# Redesigning an antibody interface on acetyl-CoA acetyltransferase, one substitution at a time

The target is acetyl-CoA acetyltransferase from Acetobacteraceae, and the binder is an antibody Fv.

Target sequence: MALTLQSAPAIATTVHSSDDAAVKAVTEQFATDLAKGDLKAISLLYTGDAKLLPPNATAISGRAAILTYFKKNLRPDLVARAKFSHYEIYGGGDAATSMSEMEMYDGKGRVVERGRQIIVLIKQGGEWKIHRDMWSDNTPTMACN

Starting design, heavy then light chain: VH: EVQLVESGGGLIQPGGSLRLSCAASGFTDDDDEGSWVRQAPGKGLEWVSVIYSVGSTYYADSVKGRFTISRDNSKNTLYLQMSSLRAEDTAVYYCARLTFTLDYYWGQGTMVTVSS VL: DIQMTQSPFTLSASVGDRVTITCRASQSIGLPYNWYQQKPGKAPKLLIYAADDRASGVPSRFSGSESGTDFTLTISSLQPEDFATYYCQQFPNDPWTFGQGTKVEIK

Backbone model:
């Protein structure tokens, strides 16, 4: 009698753990660098030809333009900390997506932005980098209903 | 002190080819973006091409398929290979480099004249 | 495709005058414009980046502002060295797009 080893299809719990952690770590590094006010370090998490896709505005293309955007919009008196939660990570190998919920806080700990983010990441030189970064703005939708 | 020096301009017949070079000195950051911008005599500035730090490139429609931007970080040099040149390509060609410290550097330009 | 309309094309002014140059975008943009000065036979020089940040070494008489899709360069008191051509530029999107230019001439 042959012992048949049959398993249910793996649902990313056994195969993707190292890629998922590495992909998540990029967004966690964004939060770490923001808390330090290190906007150049944040821009280096992006590919050189990355795009930001903010709500209600044209795309921002290239790491230098992205750094310029961050200098205007992530000033310490506007945004001091970020929190990312409820990660959903798909893919691996050389390309991945990460979806998360985000909250941004000012220097007094008040929430100044809430949203959902989806990012496309690619692996460059063994490192995961953000290639596309799109988010929605869900800040004070609760006041309407 | 950062300097950008363009070279390789000159007089060429229509259909000819030229390679422009832009050598940088005092500039060691290879995370920068490189661009070519041209100015026809008596006219305004026209963007030609960009190369991002990771090597991806984009071109104005007027030169796409005829011009190729490239860079050699070991020589700190930006290139523009021009082919199938036309009279409307006659211009001063400037190189420009934008660093992650948001410093903008421009060369003094090199003249390309395309005529019979 | 973002189109930019720069005005005026030519401006005559005297030393000491306040000079205003406007560049209008055809649609909302993610980042504000840059401003350049160019003198005859010279490369462009960055004056203002991202609508209102003066580049290093640029005199305080130069300032930039934005309102909606309108971007304005102001020279508060024109000096002899300011007679030049000025260009706005859309920086954050590919391709880089320049305005048509404004020549500031001595009256």
């Amino acid at each position: 009698m042959a012992l048949t080893l049959q398993s249910a299809p793996a649902i990313a719990t056994t195969v993707h753990s190292s890629d998922d952690a590495a992909v998540k770590a990029v967004t966690e590094q964004f939060a770490t660098d923001l808390a330090k006010g290190d906007l150049k370090a944040i821009s280096l998490l992006y590919t050189g030809d990355a795009k930001l896709l903010p709500p209600n505005a044209t795309a921002i293309s290239g790491r230098a333009a992205i750094l310029t955007y961050f200098k205007k919009n992530l000033r310490p008196d506007l945004v001091a900390r970020a929190k990312f939660s409820h990660y959903e990570i798909y893919g691996g190998g050389d390309a991945a997506t990460s979806m998360s919920e985000m909250e941004m806080y000012d220097g007094k700990g008040r929430v100044v932005e809430r949203g959902r983010q989806i990012i496309v990441l690619i692996k460059q030189g063994g490192e995961w980098k953000i290639h596309r970064d799109m988010w929605s703005d869900n800040t004070p939708t609760m006041a309407c209903n | 002190e950062v300097q950008l020096v363009e070279s390789g301009g000159g007089l060429i017949q229509p259909g000819g080819s030229l390679r422009l070079s832009c050598a940088a000195s005092g500039f060691t950051d290879d995370d920068d973006e490189g661009s070519w911008v041209r100015q026809a005599p008596g006219k305004g500035l026209e963007w030609v091409s960009v190369i991002y730090s990771v090597g991806s490139t984009y071109y104005a429609d007027s030169v796409k398929g005829r011009f190729t931007i490239s860079r050699d970080n070991s020589k700190n040099t930006l290139y523009l290979q021009m082919s199938s040149l036309r009279a409307e390509d006659t211009a001063v060609y400037y190189c420009a480099r934008l660093t992650f410290t948001l410093d903008y550097y421009w060369g003094q330009g090199t003249m390309v004249t395309v005529s019979s | 495709d973002i189109q930019m309309t720069q005005s005026p094309f030519t401006l005559s002014a005297s030393v000491g005058d306040r000079v205003t140059i406007t560049c209008r975008a055809s649609q909302s943009i993610g980042l504000p414009y840059n401003w350049y000065q160019q003198k005859p036979g010279k490369a462009p020089k960055l004056l203002i980046y991202a609508a209102d940040d003066r580049a290093s070494g640029v005199p305080s008489r130069f300032s930039g502002s934005e309102s909606g899709t309108d971007f304005t360069l102001t020279i508060s008191s024109l000096q002899p060295e300011d007679f030049a051509t000025y260009y706005c530029q859309q920086f954050p999107n590919d391709p880089w797009t320049f305005g048509q230019g404004t020549k500031v001439e001595i009256k």

Every structure and every binding effect described here is a computer prediction; none of these proteins has been made or tested in a laboratory. Binder residues carry the prefix H: (heavy chain) or L: (light chain) and are numbered sequentially along each chain.

## L:P92A

What happens when L:P92, a CDR-L3 residue in the starting design, becomes alanine?

Result: The substitution is predicted to be tolerated, with no real change in binding, so the starting design remains the working design. L:P92 has only marginal contact with target S61 and A65. In the model, L:A92 forms a backbone-to-backbone hydrogen bond with S61, and new contacts appear elsewhere, including a hydrogen bond from H:E33 to the backbone of target R63. Since proline's side chain does little here, trimming it probably costs little.

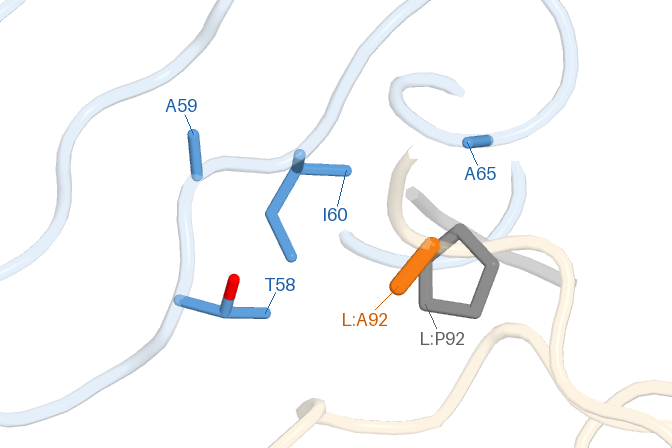
Close-up of L:P92A, with the old side chain in gray, the new one in orange, and target residues T58, A59, I60 and A65 in blue. Only one of the repeated predictions is pictured each time, with dashes for its possible hydrogen bonds; the discussion ignores those that don't recur across predictions.

## L:Q27Y

L:Q27 sits in CDR-L1, at the fringe of the interface near target T58. How does the working design respond to tyrosine there?

Result: Predicted binding stays about level, and the substitution is not carried forward. The glutamine touches T58 only lightly, and the tyrosine makes no lasting contact with the target at all. Nearby, L:I2 loses its contact with T58 while L:F91 gains one with target T68. The added aromatic ring apparently finds no surface to rest against, which would fit the neutral outcome.

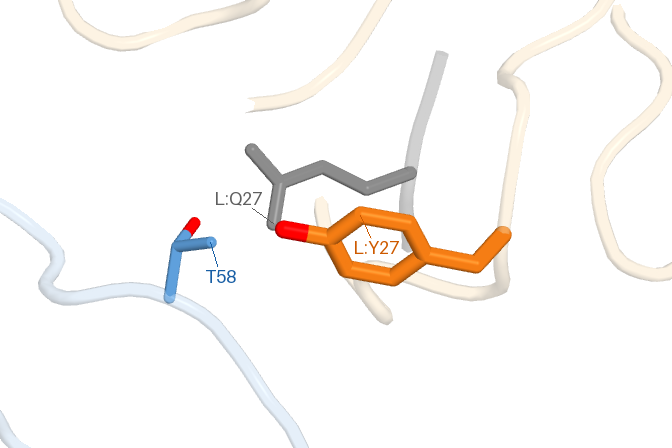
Close-up of L:Q27Y, with target residue T58 drawn.

## H:Y52A

H:Y52 is a CDR-H2 residue whose ring lies against target G48, D49 and G62. What does cutting it back to alanine do?

Result: This substitution is predicted to be severely damaging, and the working design keeps its tyrosine. The model no longer settles on a trustworthy binding pose, so the variant's own contacts cannot be read. What is clear is the loss of a broad aromatic side chain, and alanine is likely too small to cover the same patch of target surface.

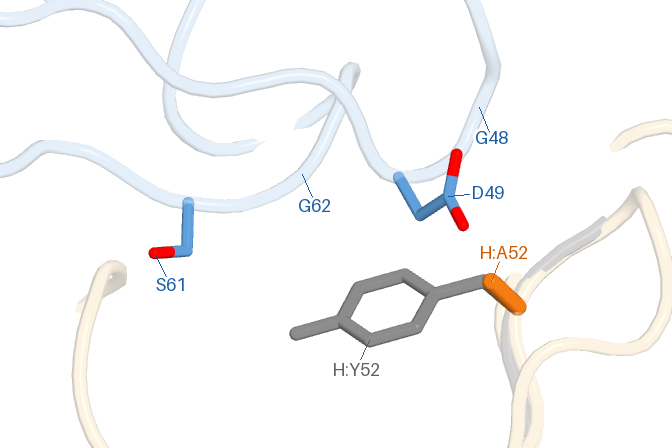
Close-up of H:Y52A, the variant laid onto the earlier design's pose, with target residues G48, D49, S61 and G62 drawn.

## L:Y33L

L:Y33 belongs to CDR-L1 but has no lasting contact with the target. Does leucine serve equally well?

Result: It does not, according to the prediction: the modelled interaction gets plainly weaker, and the substitution is dropped. The new pose is unreliable, and the old one shows no direct contact to lose. The contacts therefore leave this result unexplained. An indirect role for the tyrosine within the antibody is possible, but nothing here demonstrates it.

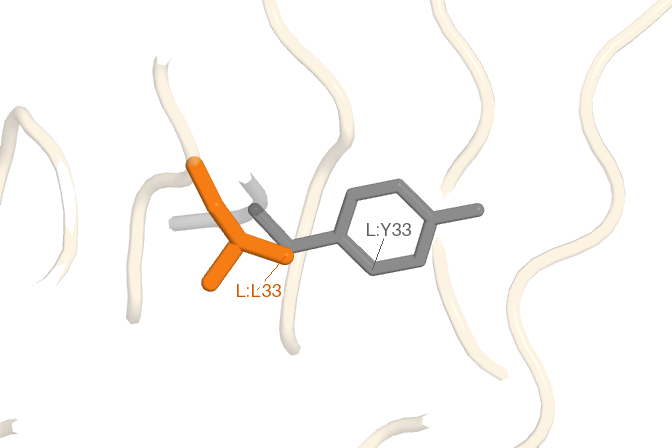
Close-up of L:Y33L; no target residue is close enough to be drawn.

## H:D31W

In the working design, H:D31 in CDR-H1 forms a salt bridge with target R63. What if a large aromatic tryptophan takes its place?

Result: Binding is predicted to become far weaker, so the aspartate stays. No dependable pose emerges for the variant. The likeliest reason is electrostatic: tryptophan is uncharged and cannot form a salt bridge with the positively charged arginine.

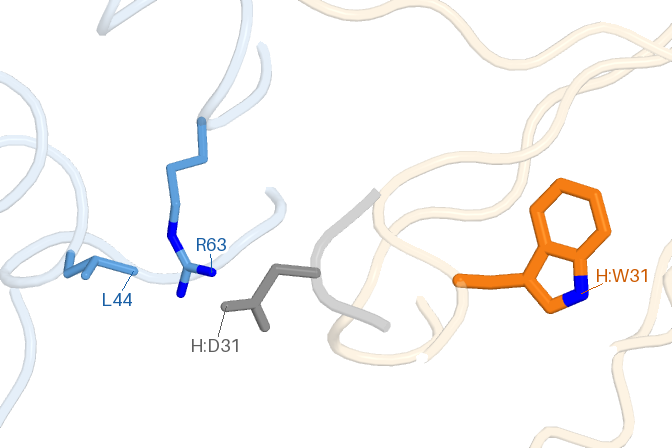
Close-up of H:D31W, the variant laid onto the earlier design's pose, with target residues L44 and R63 drawn.

## H:D31G

The same aspartate can also be replaced by glycine, which has no side chain beyond a hydrogen. How does that compare with the working design?

Result: Glycine, too, is predicted to be strongly damaging, and it is not adopted. Again the model is unsure where the binder sits. Tryptophan and glycine differ enormously in size but share the absence of a negative charge, which supports the inference that the charge opposite R63 is what matters at this position.

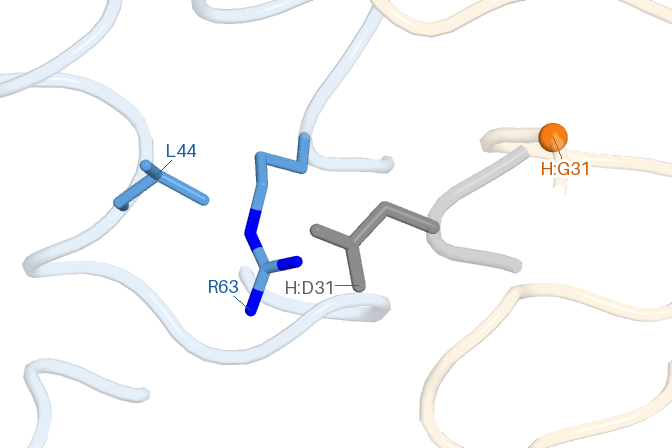
Close-up of H:D31G, the variant laid onto the earlier design's pose, with target residues L44 and R63 drawn.

## L:P92L

Back in CDR-L3, how does the working design take leucine in place of L:P92, beside target S61 and A65?

Result: Poorly. The substitution is predicted to be highly damaging, and proline is retained. The pose is too uncertain to show what leucine does. Alanine at this site is tolerated, so proline itself is not essential; leucine's bulkier, more flexible side chain may simply fit badly, though the contacts cannot confirm that.

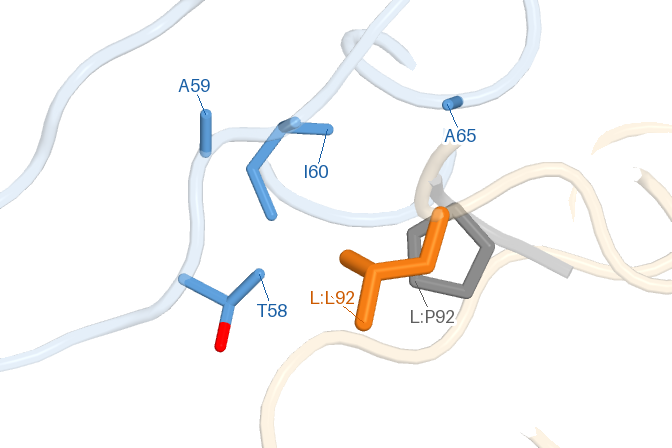
Close-up of L:P92L, with target residues T58, A59, I60 and A65 drawn.

## H:T99N

H:T99 lies in CDR-H3 and only grazes target A64. What is the effect of asparagine?

Result: The modelled interaction becomes plainly weaker, and threonine stays in the working design. With no reliable pose for the variant and so little contact beforehand, the interface offers no firm explanation. Asparagine's more polar side chain may be less at home beside an alanine, but that is only a tentative reading.

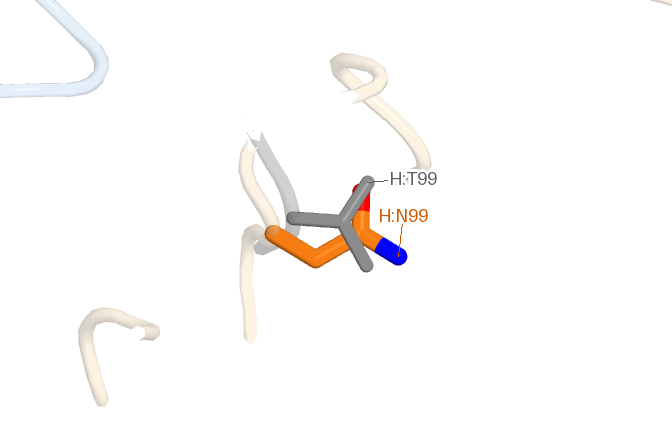
Close-up of H:T99N; no target residue is close enough to be drawn.

## H:F100L

H:F100, at the center of CDR-H3, lies against target K40, L44 and R63. What changes when its aromatic ring gives way to leucine?

Result: The substitution is predicted to be advantageous, by a clear margin, and becomes part of the working design. H:L100 keeps its contact with K40 and R63, gives up L44, and gains A64 and L67. Elsewhere, H:L102 reaches target K71, L:S28 hydrogen-bonds to the backbone of target N56, and L:P92 now rests on A65. A smaller aliphatic side chain probably suits the nonpolar surface of A64 and L67.

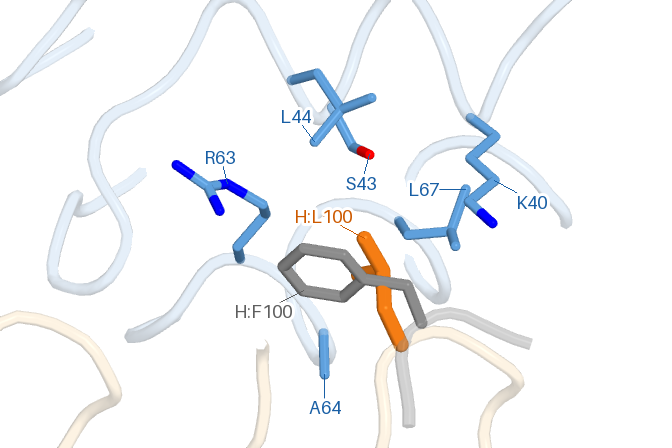
Close-up of H:F100L, with target residues K40, S43, L44, R63, A64 and L67 drawn.

## H:V54N

With H:L100 in place, H:V54 in CDR-H2 touches target G48 and D49. What does asparagine, similar in size but polar, do there?

Result: The modelled interaction gets clearly stronger, and H:N54 joins H:L100 in the working design. The contacts with G48 and D49 survive, and a hydrogen bond to D49 is added. Valine's hydrocarbon side chain has no way to make such a bond, so the gain plausibly comes from giving the acidic D49 a polar partner.

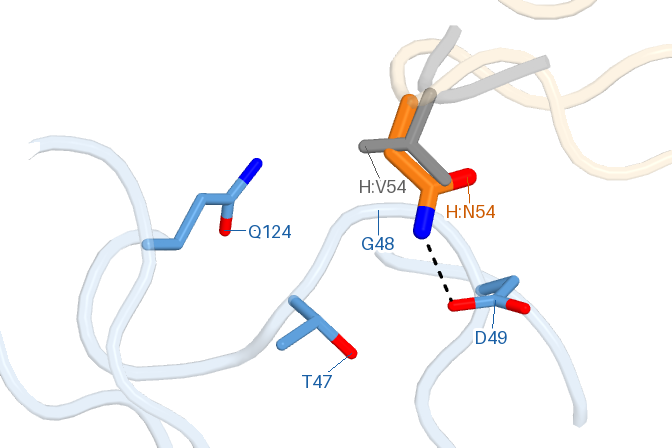
Close-up of H:V54N, with target residues T47, G48, D49 and Q124 drawn.

## L:P92A in the updated design

L:P92 now makes fuller contact with target I60 and A65 than it does in the starting design. Does alanine behave differently in this setting?

Result: Predicted binding is again essentially unchanged, and the working design keeps proline. L:A92 loses the side-chain contacts but gains a backbone-to-backbone hydrogen bond with S61. Around it, the CDR-L1 contacts reshuffle: L:S28 and L:I29 gain some, while L:Q27 and L:G30 lose theirs with T58. These gains and losses may roughly cancel.

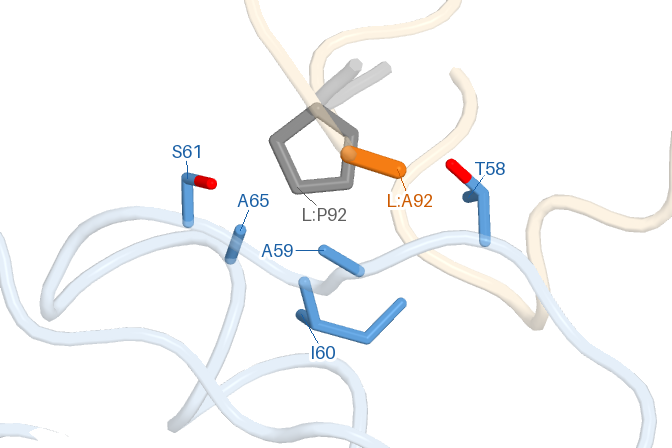
Close-up of L:P92A in the updated design, with target residues T58, A59, I60, S61 and A65 drawn.

## L:D94E

L:D94, in CDR-L3, forms a salt bridge with target K51. What follows from lengthening it to glutamate, which carries the same charge?

Result: This substitution is predicted to be advantageous, again plainly so, and it is carried forward. L:E94 maintains the salt bridge with K51 and adds a hydrogen bond to S61, while neighboring L:N93 gains contact with T58. The longer side chain likely allows one acidic group to serve both target residues.

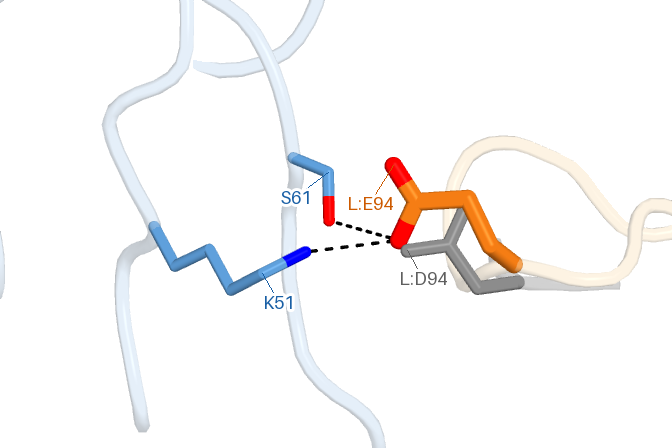
Close-up of L:D94E, with target residues K51 and S61 drawn.

## L:N93D

Next door, L:N93 rests against target T58. What does an aspartate bring to this CDR-L3 position?

Result: The change is predicted to be neutral, and asparagine stays. L:D93 keeps its contact with T58, adds one with A59, and hydrogen-bonds to the A59 backbone. The contacts do not show why this extra bond brings no predicted benefit.

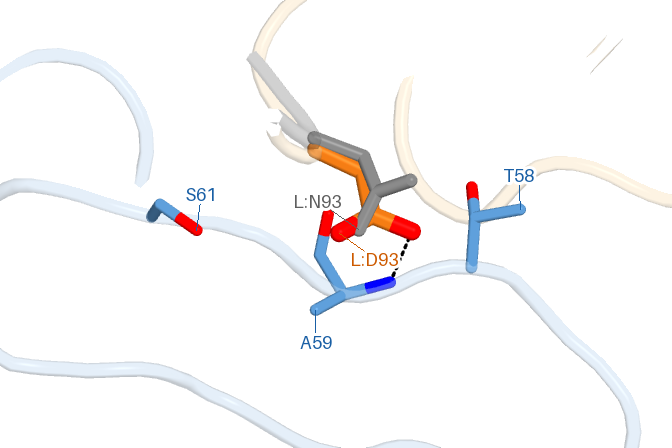
Close-up of L:N93D, with target residues T58, A59 and S61 drawn.

## L:F91Y

L:F91, also in CDR-L3, lies against target A65. How does the working design fare with tyrosine, which adds a hydroxyl group to the ring?

Result: The working design is predicted to bind about as well either way, so phenylalanine remains. The ring still meets A65, and H:L100 picks up contacts with L44 and L67. The hydroxyl gains no target partner in the model, which probably explains the lack of improvement.

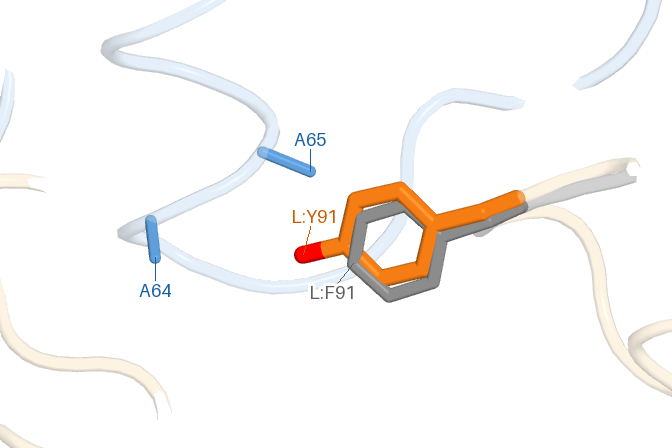
Close-up of L:F91Y, with target residues A64 and A65 drawn.

## The final design: H:F100L + H:V54N + L:D94E

The best design overall combines these three substitutions, and its predicted binding is far stronger than that of the starting design.

Final design, heavy then light chain: VH: EVQLVESGGGLIQPGGSLRLSCAASGFTDDDDEGSWVRQAPGKGLEWVSVIYSNGSTYYADSVKGRFTISRDNSKNTLYLQMSSLRAEDTAVYYCARLTLTLDYYWGQGTMVTVSS VL: DIQMTQSPFTLSASVGDRVTITCRASQSIGLPYNWYQQKPGKAPKLLIYAADDRASGVPSRFSGSESGTDFTLTISSLQPEDFATYYCQQFPNEPWTFGQGTKVEIK

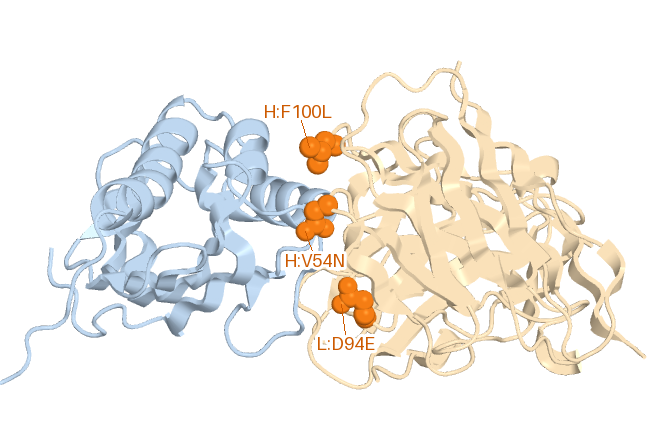
The whole final complex, with the target in pale blue, the binder in pale orange, and the side chains that differ from the start as orange spheres.

## What this target wants from a binder

The predictions favor negative charge opposite the target's basic residues. H:D31 pairs with R63, and both uncharged replacements are strongly damaging in the model. L:E94 pairs with K51, where the longer acid outperforms the shorter one. L:D52 and L:D53 both form salt bridges with K72; neither is varied here, so their importance is inferred from contacts alone.

Around target G48 and D49, the favored surface is aromatic and polar. H:Y52 covers this loop, and shrinking it to alanine is predicted to be very costly. H:N54 and H:S56 both hydrogen-bond to D49, and asparagine surpasses valine at position 54.

Against target A64 and its neighbors, CDR-H3 does well with medium-sized aliphatic side chains. H:L100 is favored over phenylalanine, though other contacts shift with that substitution, so the gain may not be wholly its own. H:L98 and H:L102 contact the same area but are never varied.

Some positions call for restraint. L:P92 accepts alanine but not leucine, so added bulk there is a risk. L:Q27Y, L:N93D and L:F91Y bring no predicted gain, a reminder that a new ring, charge or hydroxyl is not automatically useful. L:Y33 and H:T99 are best left alone: replacing either is predicted to weaken binding, even though their direct contacts are slight or absent.